# Shaping a nanobody against a bacterial DUF1330 protein

The target is a bacterial protein containing a DUF1330 domain. Its binding site spans strands, helices and connecting loops, and the binder is a nanobody that meets it with its three CDR loops and part of its framework.

Target sequence: MSAYVVMIRERTLDQAEMTQYAKLATLAREGHEITPLVRYGALEVLEGANVEGCLIHQFPTTKDAQNWYHSAKYQEAVKHRHKGAKYSVLIVEGVEG

Starting nanobody: QVQLVESGGGVVQPGRSLRLSCAASGFTSSIYRMGWYRQAPGKQRELVASIFIRTGITNYADSVKGRFTISRDNSKNTMYLQMNSLKPEDTAVYYCATETEYEDLFGSIIHWGQGTQVTVSS

Here is the predicted structure of the unmutated complex.
């Protein structure tokens, strides 16, 4: 079953850190199969707290998403994202197709 | 050169209105979202209102829904924040912001103005 990484950006705090995150996260894609489904497209908040944006990437399996997230390259990148913005990030399993 | 120029801030009594303006210029990448943030003393900067340029979709913080309206002038890169029924808790520095595409899967760039002070005092 496919897995989906959902990243919700609540607030950007430090753009220089987010720019560094973007550079390093791009390098961290190497060796992983990642299909972008939503890349900070227009969103409408219907209920709950306001958010800045949402990113959704598809992976072949939950294990593949975990391998990407816990990879050494991504874990280096994520330090900058933690300094640069407030996010909620989760891996969610899709339905059987 | 990227420039964001805010105007319209000031000191008003509770219940009154203000209209903030932001003129954006010097962008070489497409602007896809514009918005207003605010930062009160001792608090983190928060997103107050945003508008997505392509779709016109707007979003608001719960604390301002029904009182604030974001809009833009289609003939220029100018956006507005109409702030009605102002309360003391709306006191903050208000920042205009624009978000442009970055060329990777994980990035965008937010550009910030210098801010304009809004003070609501009884």

All structures and outcomes here are computed predictions, not measurements, and real binding may differ. Residues are numbered sequentially along each chain, not by an antibody scheme. Each round makes one or more swaps in the baseline, the best design so far.

## 1. F52V

In CDR2, the binder's F52 rests against target A42 and L43. What happens when it becomes valine?

The design ranks far lower, and the starting baseline stays. No reliable binding arrangement emerges, so new contacts cannot be described. Valine is hydrophobic but probably too short to cover the surface that the ring covered.

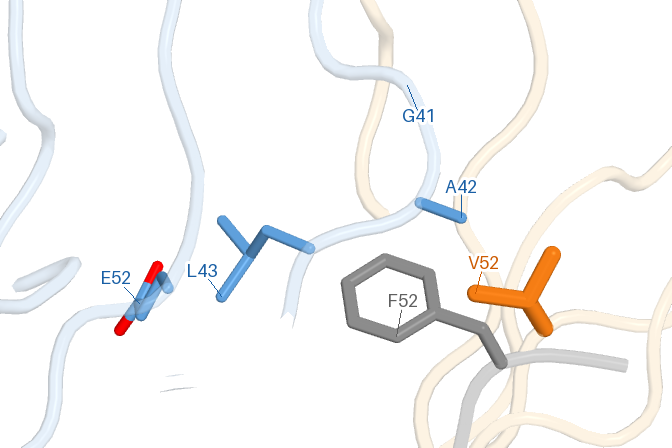
F52V beside target G41, A42, L43 and E52, with the old side chain gray, the new one orange and target residues blue. These views use one predicted model apiece and draw its polar contacts as dashes; only those that persist from model to model count as bonds in the text.

## 2. F52Y

How does tyrosine fare in place of the same F52, against target A42 and L43?

It ranks about the same, and the baseline is unchanged. Y52 keeps both contacts and adds a hydrogen bond to the backbone of target E52, while binder T55 loses touch with A42. The retained ring seems to matter more than the added hydroxyl.

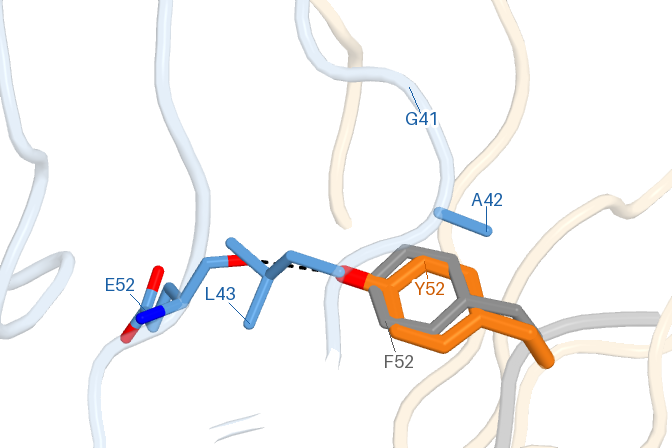
F52Y with target G41, A42, L43 and E52.

## 3. S108W

The backbone of S108, in CDR3, hydrogen-bonds to target Q15. What does tryptophan do here?

It is predicted to weaken binding greatly and is dropped. The nanobody can no longer be placed with confidence. The bulky double ring may not fit this spot in the current loop.

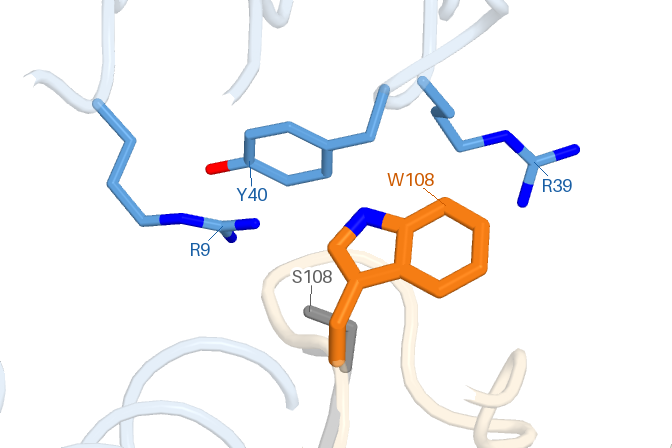
S108W near target R9, R39 and Y40.

## 4. D104H

Binder D104 lies against target T26 and hydrogen-bonds to it. What follows from a swap to histidine?

The ranking hardly moves, so D104 stays. H104 only grazes target T26 and R29. Elsewhere, binder Y32 gains contact with target Y40 and binder F106 with target L55, while binder L105 leaves target P36. These changes may offset one another.

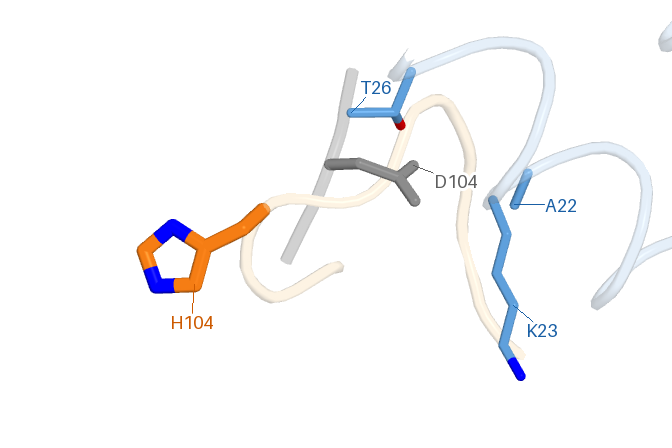
D104H alongside target A22, K23 and T26.

## 5. F106L

F106 in CDR3 sits among target A25, H57 and W68, where helices meet a strand. How does leucine compare?

The calculation disfavors it, and F106 is kept. No dependable model of the complex results. Leucine is similarly nonpolar, but this partly aromatic pocket probably calls for a broad, flat ring.

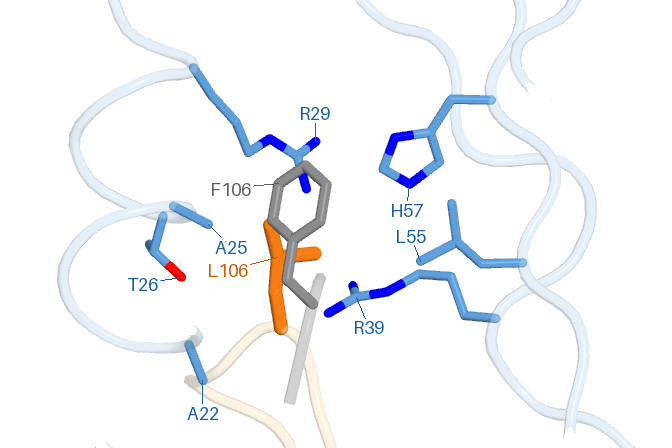
F106L among target residues including A25, R29, L55 and H57.

## 6. F106M

What if methionine replaces F106 against target A25, H57 and W68?

This design is predicted to bind more weakly, leaving the baseline as it is. Its placement on the target is uncertain. Together with leucine, the result suggests that even a flexible hydrophobic chain cannot reproduce the ring's fit.

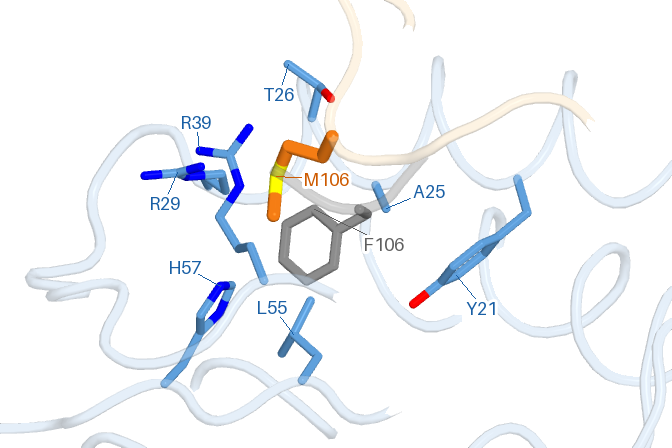
F106M with target residues including Y21, A25, L55 and H57.

## 7. E103D

E103 in CDR3 has no consistent contact with the target. What comes of shortening it to aspartate?

The swap is expected to help, and E103D enters the baseline. D103 hydrogen-bonds to target T26, while binder Y102 gains contact with target K23 and binder I109 with target T19. The charge is unchanged, so the shorter, less flexible side chain may help seat the loop along the helix.

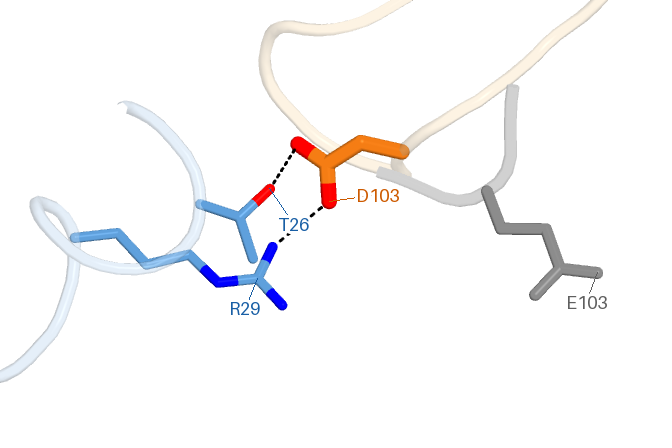
E103D next to target T26 and R29.

## 8. Y102P

Binder Y102 now leans on target A22 and K23. How does the design respond to proline there?

Predicted binding is essentially unchanged, and Y102 remains. P102 lies against target R39 and Y40, and its backbone hydrogen-bonds to R39. Binder E101 loses a salt bridge to R39, and binder I109 loses target T19. The loop appears to trade one set of contacts for another of similar worth.

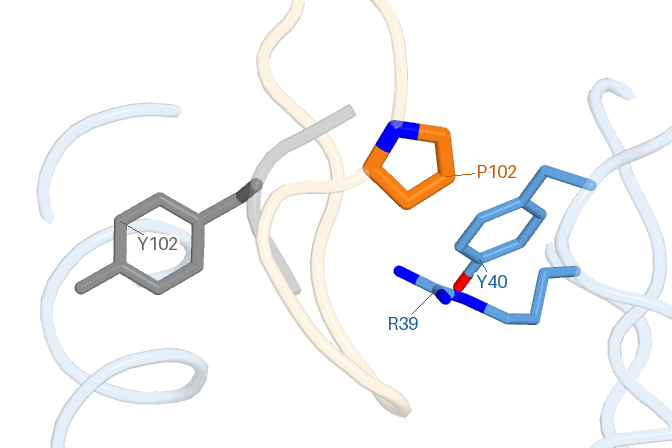
Y102P by target R39 and Y40, with the old binder overlaid on the new pose.

## 9. D104G+I110L

In this baseline, binder D104 forms a salt bridge with target R29, and its backbone hydrogen-bonds to R39. Binder I110 touches target T12, with a bond from its backbone to Q15. What do glycine at 104 and leucine at 110 do together?

The pair ranks about level with the baseline and is not adopted. L110 preserves both interactions, G104 merely brushes target T26 and R39, and binder I109 loses target T19. As in round 4, the D104 side chain seems dispensable.

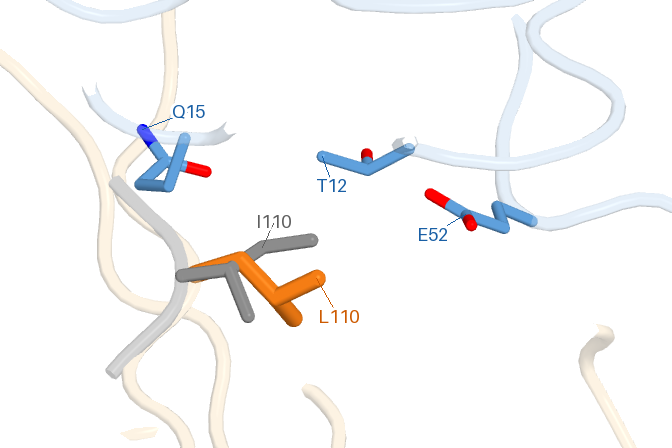
The I110L swap with target T12, Q15 and E52.

## 10. F52L

Binder F52 covers target A42 and L43. What is the effect of leucine, which is longer than valine?

It is strongly disfavored by the calculation, so F52 stays. No trustworthy complex is obtained. With both aliphatic swaps faring badly and tyrosine tolerated, this target loop probably needs an aromatic face against it.

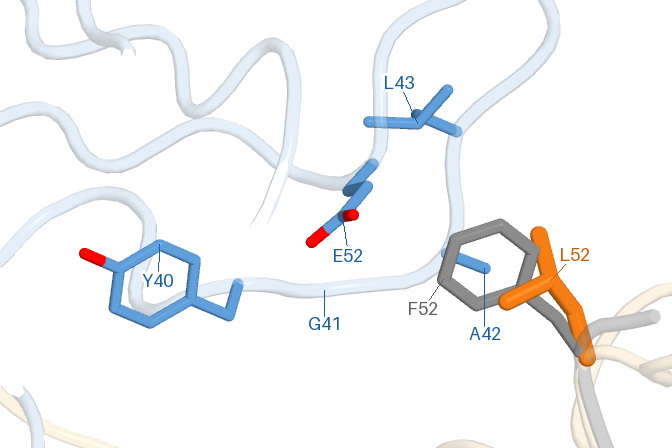
F52L beside target Y40, G41, A42, L43 and E52.

## 11. I57L+I110K

I57 in CDR2 contacts target E44, while I110 in CDR3 meets target T12 and Q15. What happens with leucine at 57 and lysine at 110?

Much weaker binding is predicted, and neither swap is kept. The arrangement is too uncertain to read contacts from. Putting a charge where I110 made a nonpolar contact is a plausible cause, but the two swaps cannot be separated.

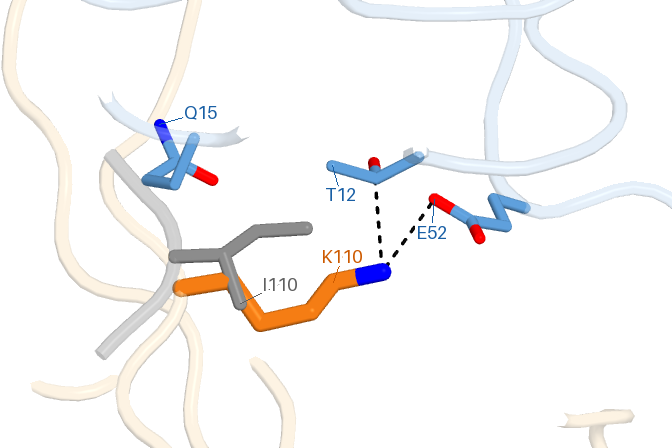
The I110K swap near target T12, Q15 and E52.

## 12. S108F

In the present baseline, binder S108 hydrogen-bonds to target R9. What does phenylalanine do here?

The design ranks far higher and becomes the baseline. F108 nestles among target R9, T12, M18 and Y40, and its backbone hydrogen-bonds to Q15. The gain comes despite lost contacts from binder E101, Y102 and I109 to target R39, K23 and T19, respectively.

The ring probably fills a hollow that serine leaves empty. Tryptophan's result suggests a limit on size or shape, although it was tried before E103D.

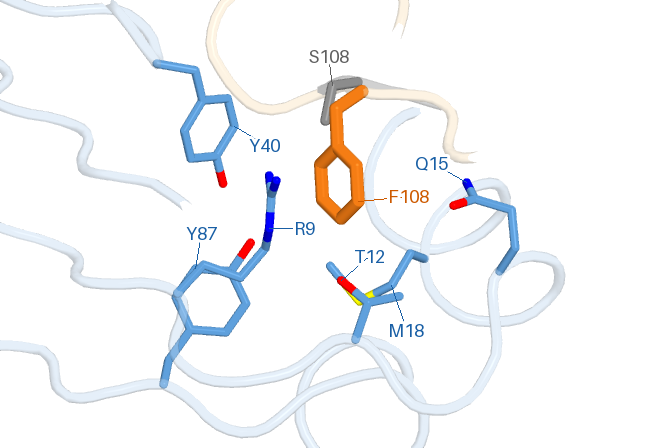
S108F among target R9, T12, Q15, M18, Y40 and Y87.

## 13. F52E+G107D

Binder F52 lies on target A42 and L43, and binder G107 only skims target A22 and Y40. What results from making both acidic?

The pair is expected to hurt badly and is discarded. The prediction settles on no clear placement. Losing the ring at 52 fits earlier results, but aspartate could also crowd or strain the loop at 107, so neither swap alone takes the blame.

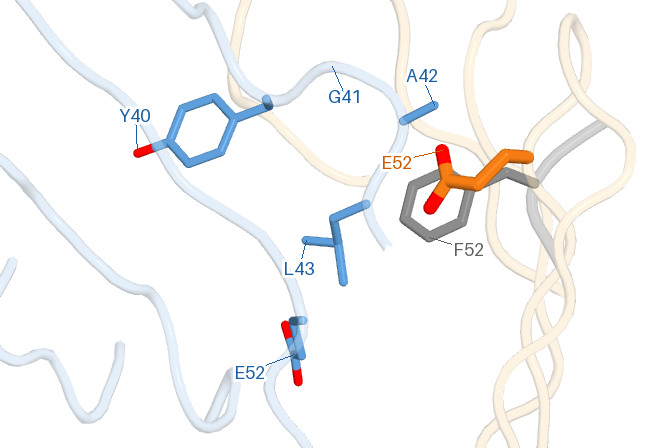
The F52E swap with target Y40, G41, A42, L43 and E52.

## 14. Y32N+E101V

Y32 in CDR1 rests on target Y40, and E101 in CDR3 now has no steady partner. How do asparagine at 32 and valine at 101 fare?

The design is predicted to bind more tightly, and both swaps join the baseline. V101 takes over the contact with target Y40, while N32 hydrogen-bonds to that residue's backbone. Binder R33 gains a bond to the backbone of target E52, binder F52 reaches target G41, and binder Y102 leaves target A22.

The swaps may cooperate, giving Y40 both a nonpolar neighbor and a polar partner, but neither is tested alone.

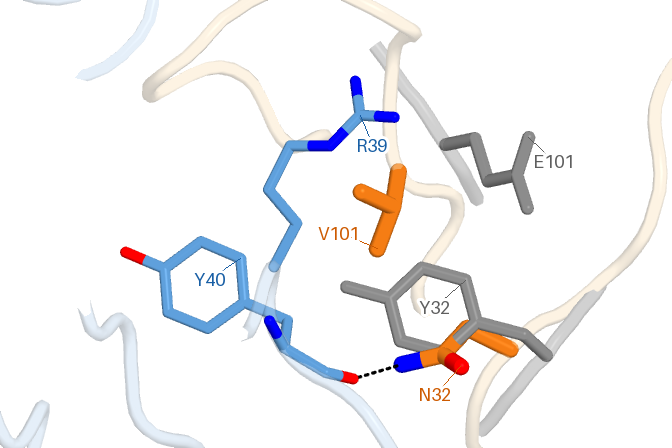
Y32N+E101V beside target R39 and Y40.

## 15. D103T+L105I

Binder D103 now forms a salt bridge with target R39. Binder L105 sits among target R29, I34, P36 and H57, its backbone bonded to H57. What do threonine at 103 and isoleucine at 105 bring?

The combination ranks lower, and the baseline holds. T103 has a backbone hydrogen bond to R39 in place of the salt bridge, while I105 keeps leucine's partners. Binder F106 gains target R29, and binder R33 loses its bond to the backbone of target E52. The missing charge is a likely cause, though isoleucine's different branching may contribute.

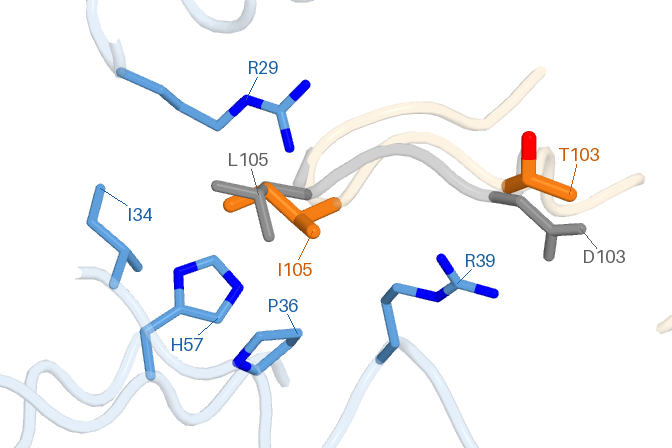
D103T+L105I with target R29, I34, P36, R39 and H57.

## 16. I57W

Binder I57 touches target E44. What changes with tryptophan in its place?

The calculation shows no clear preference, so I57 stays. W57 spreads across target A42, L43 and E44. The contacts do not explain why this wider coverage brings no gain.

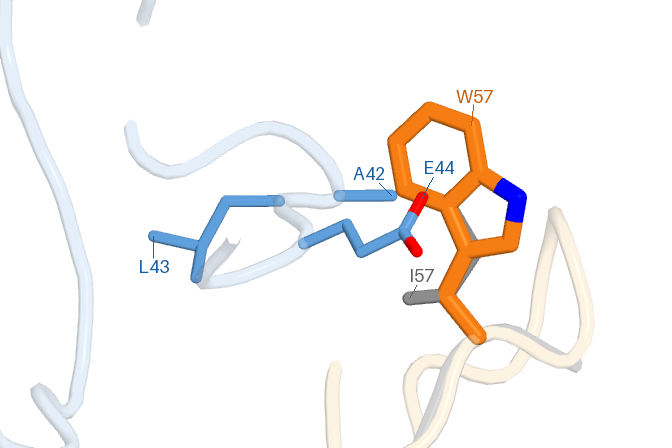
I57W against target A42, L43 and E44.

## The resulting design

The best design is the baseline from round 14, carrying Y32N+E101V+E103D+S108F. It ranks far higher than the start, and its interface is predicted with confidence.

Final nanobody: QVQLVESGGGVVQPGRSLRLSCAASGFTSSINRMGWYRQAPGKQRELVASIFIRTGITNYADSVKGRFTISRDNSKNTMYLQMNSLKPEDTAVYYCATETVYDDLFGFIIHWGQGTQVTVSS

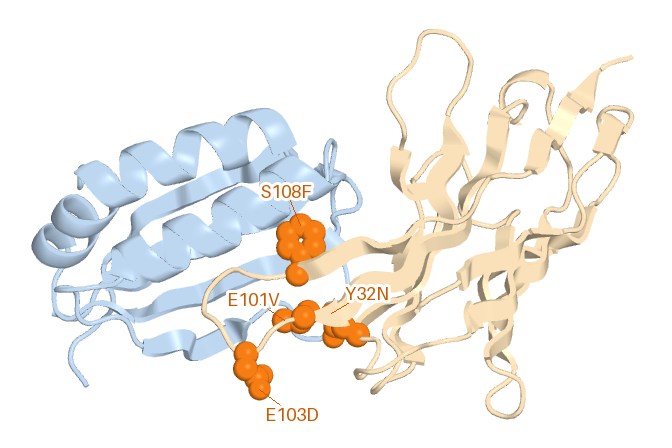
The final complex, with the target pale blue, the binder pale orange and the side chains of Y32N+E101V+E103D+S108F as orange spheres.

## What this target wants from a binder

The predictions favor aromatic rings at three binder positions: phenylalanine or tyrosine at 52 against target A42 and L43, phenylalanine at 106 by target A25, H57 and W68, and phenylalanine at 108 among target R9, T12, M18 and Y40.

Around these anchors, they favor aspartate at 103 near target R39, and N32 together with V101 at target Y40. Binder L105 and I110 supply further nonpolar contact. Binder R33 and Y37 hold target E52, binder N59 bonds to the backbone of target L43 and V45, and binder E99 pairs with target R9, though no round tests these polar positions. Binder positions 57, 102, 104 and 110 tolerate some changes without a predicted gain.

The predictions argue against aliphatic replacements at 52 or 106, tryptophan at 108, and the pairs I57L+I110K, F52E+G107D and D103T+L105I. Overall, they favor side chains whose shape suits the local surface, and extra contacts alone do not ensure a higher rank.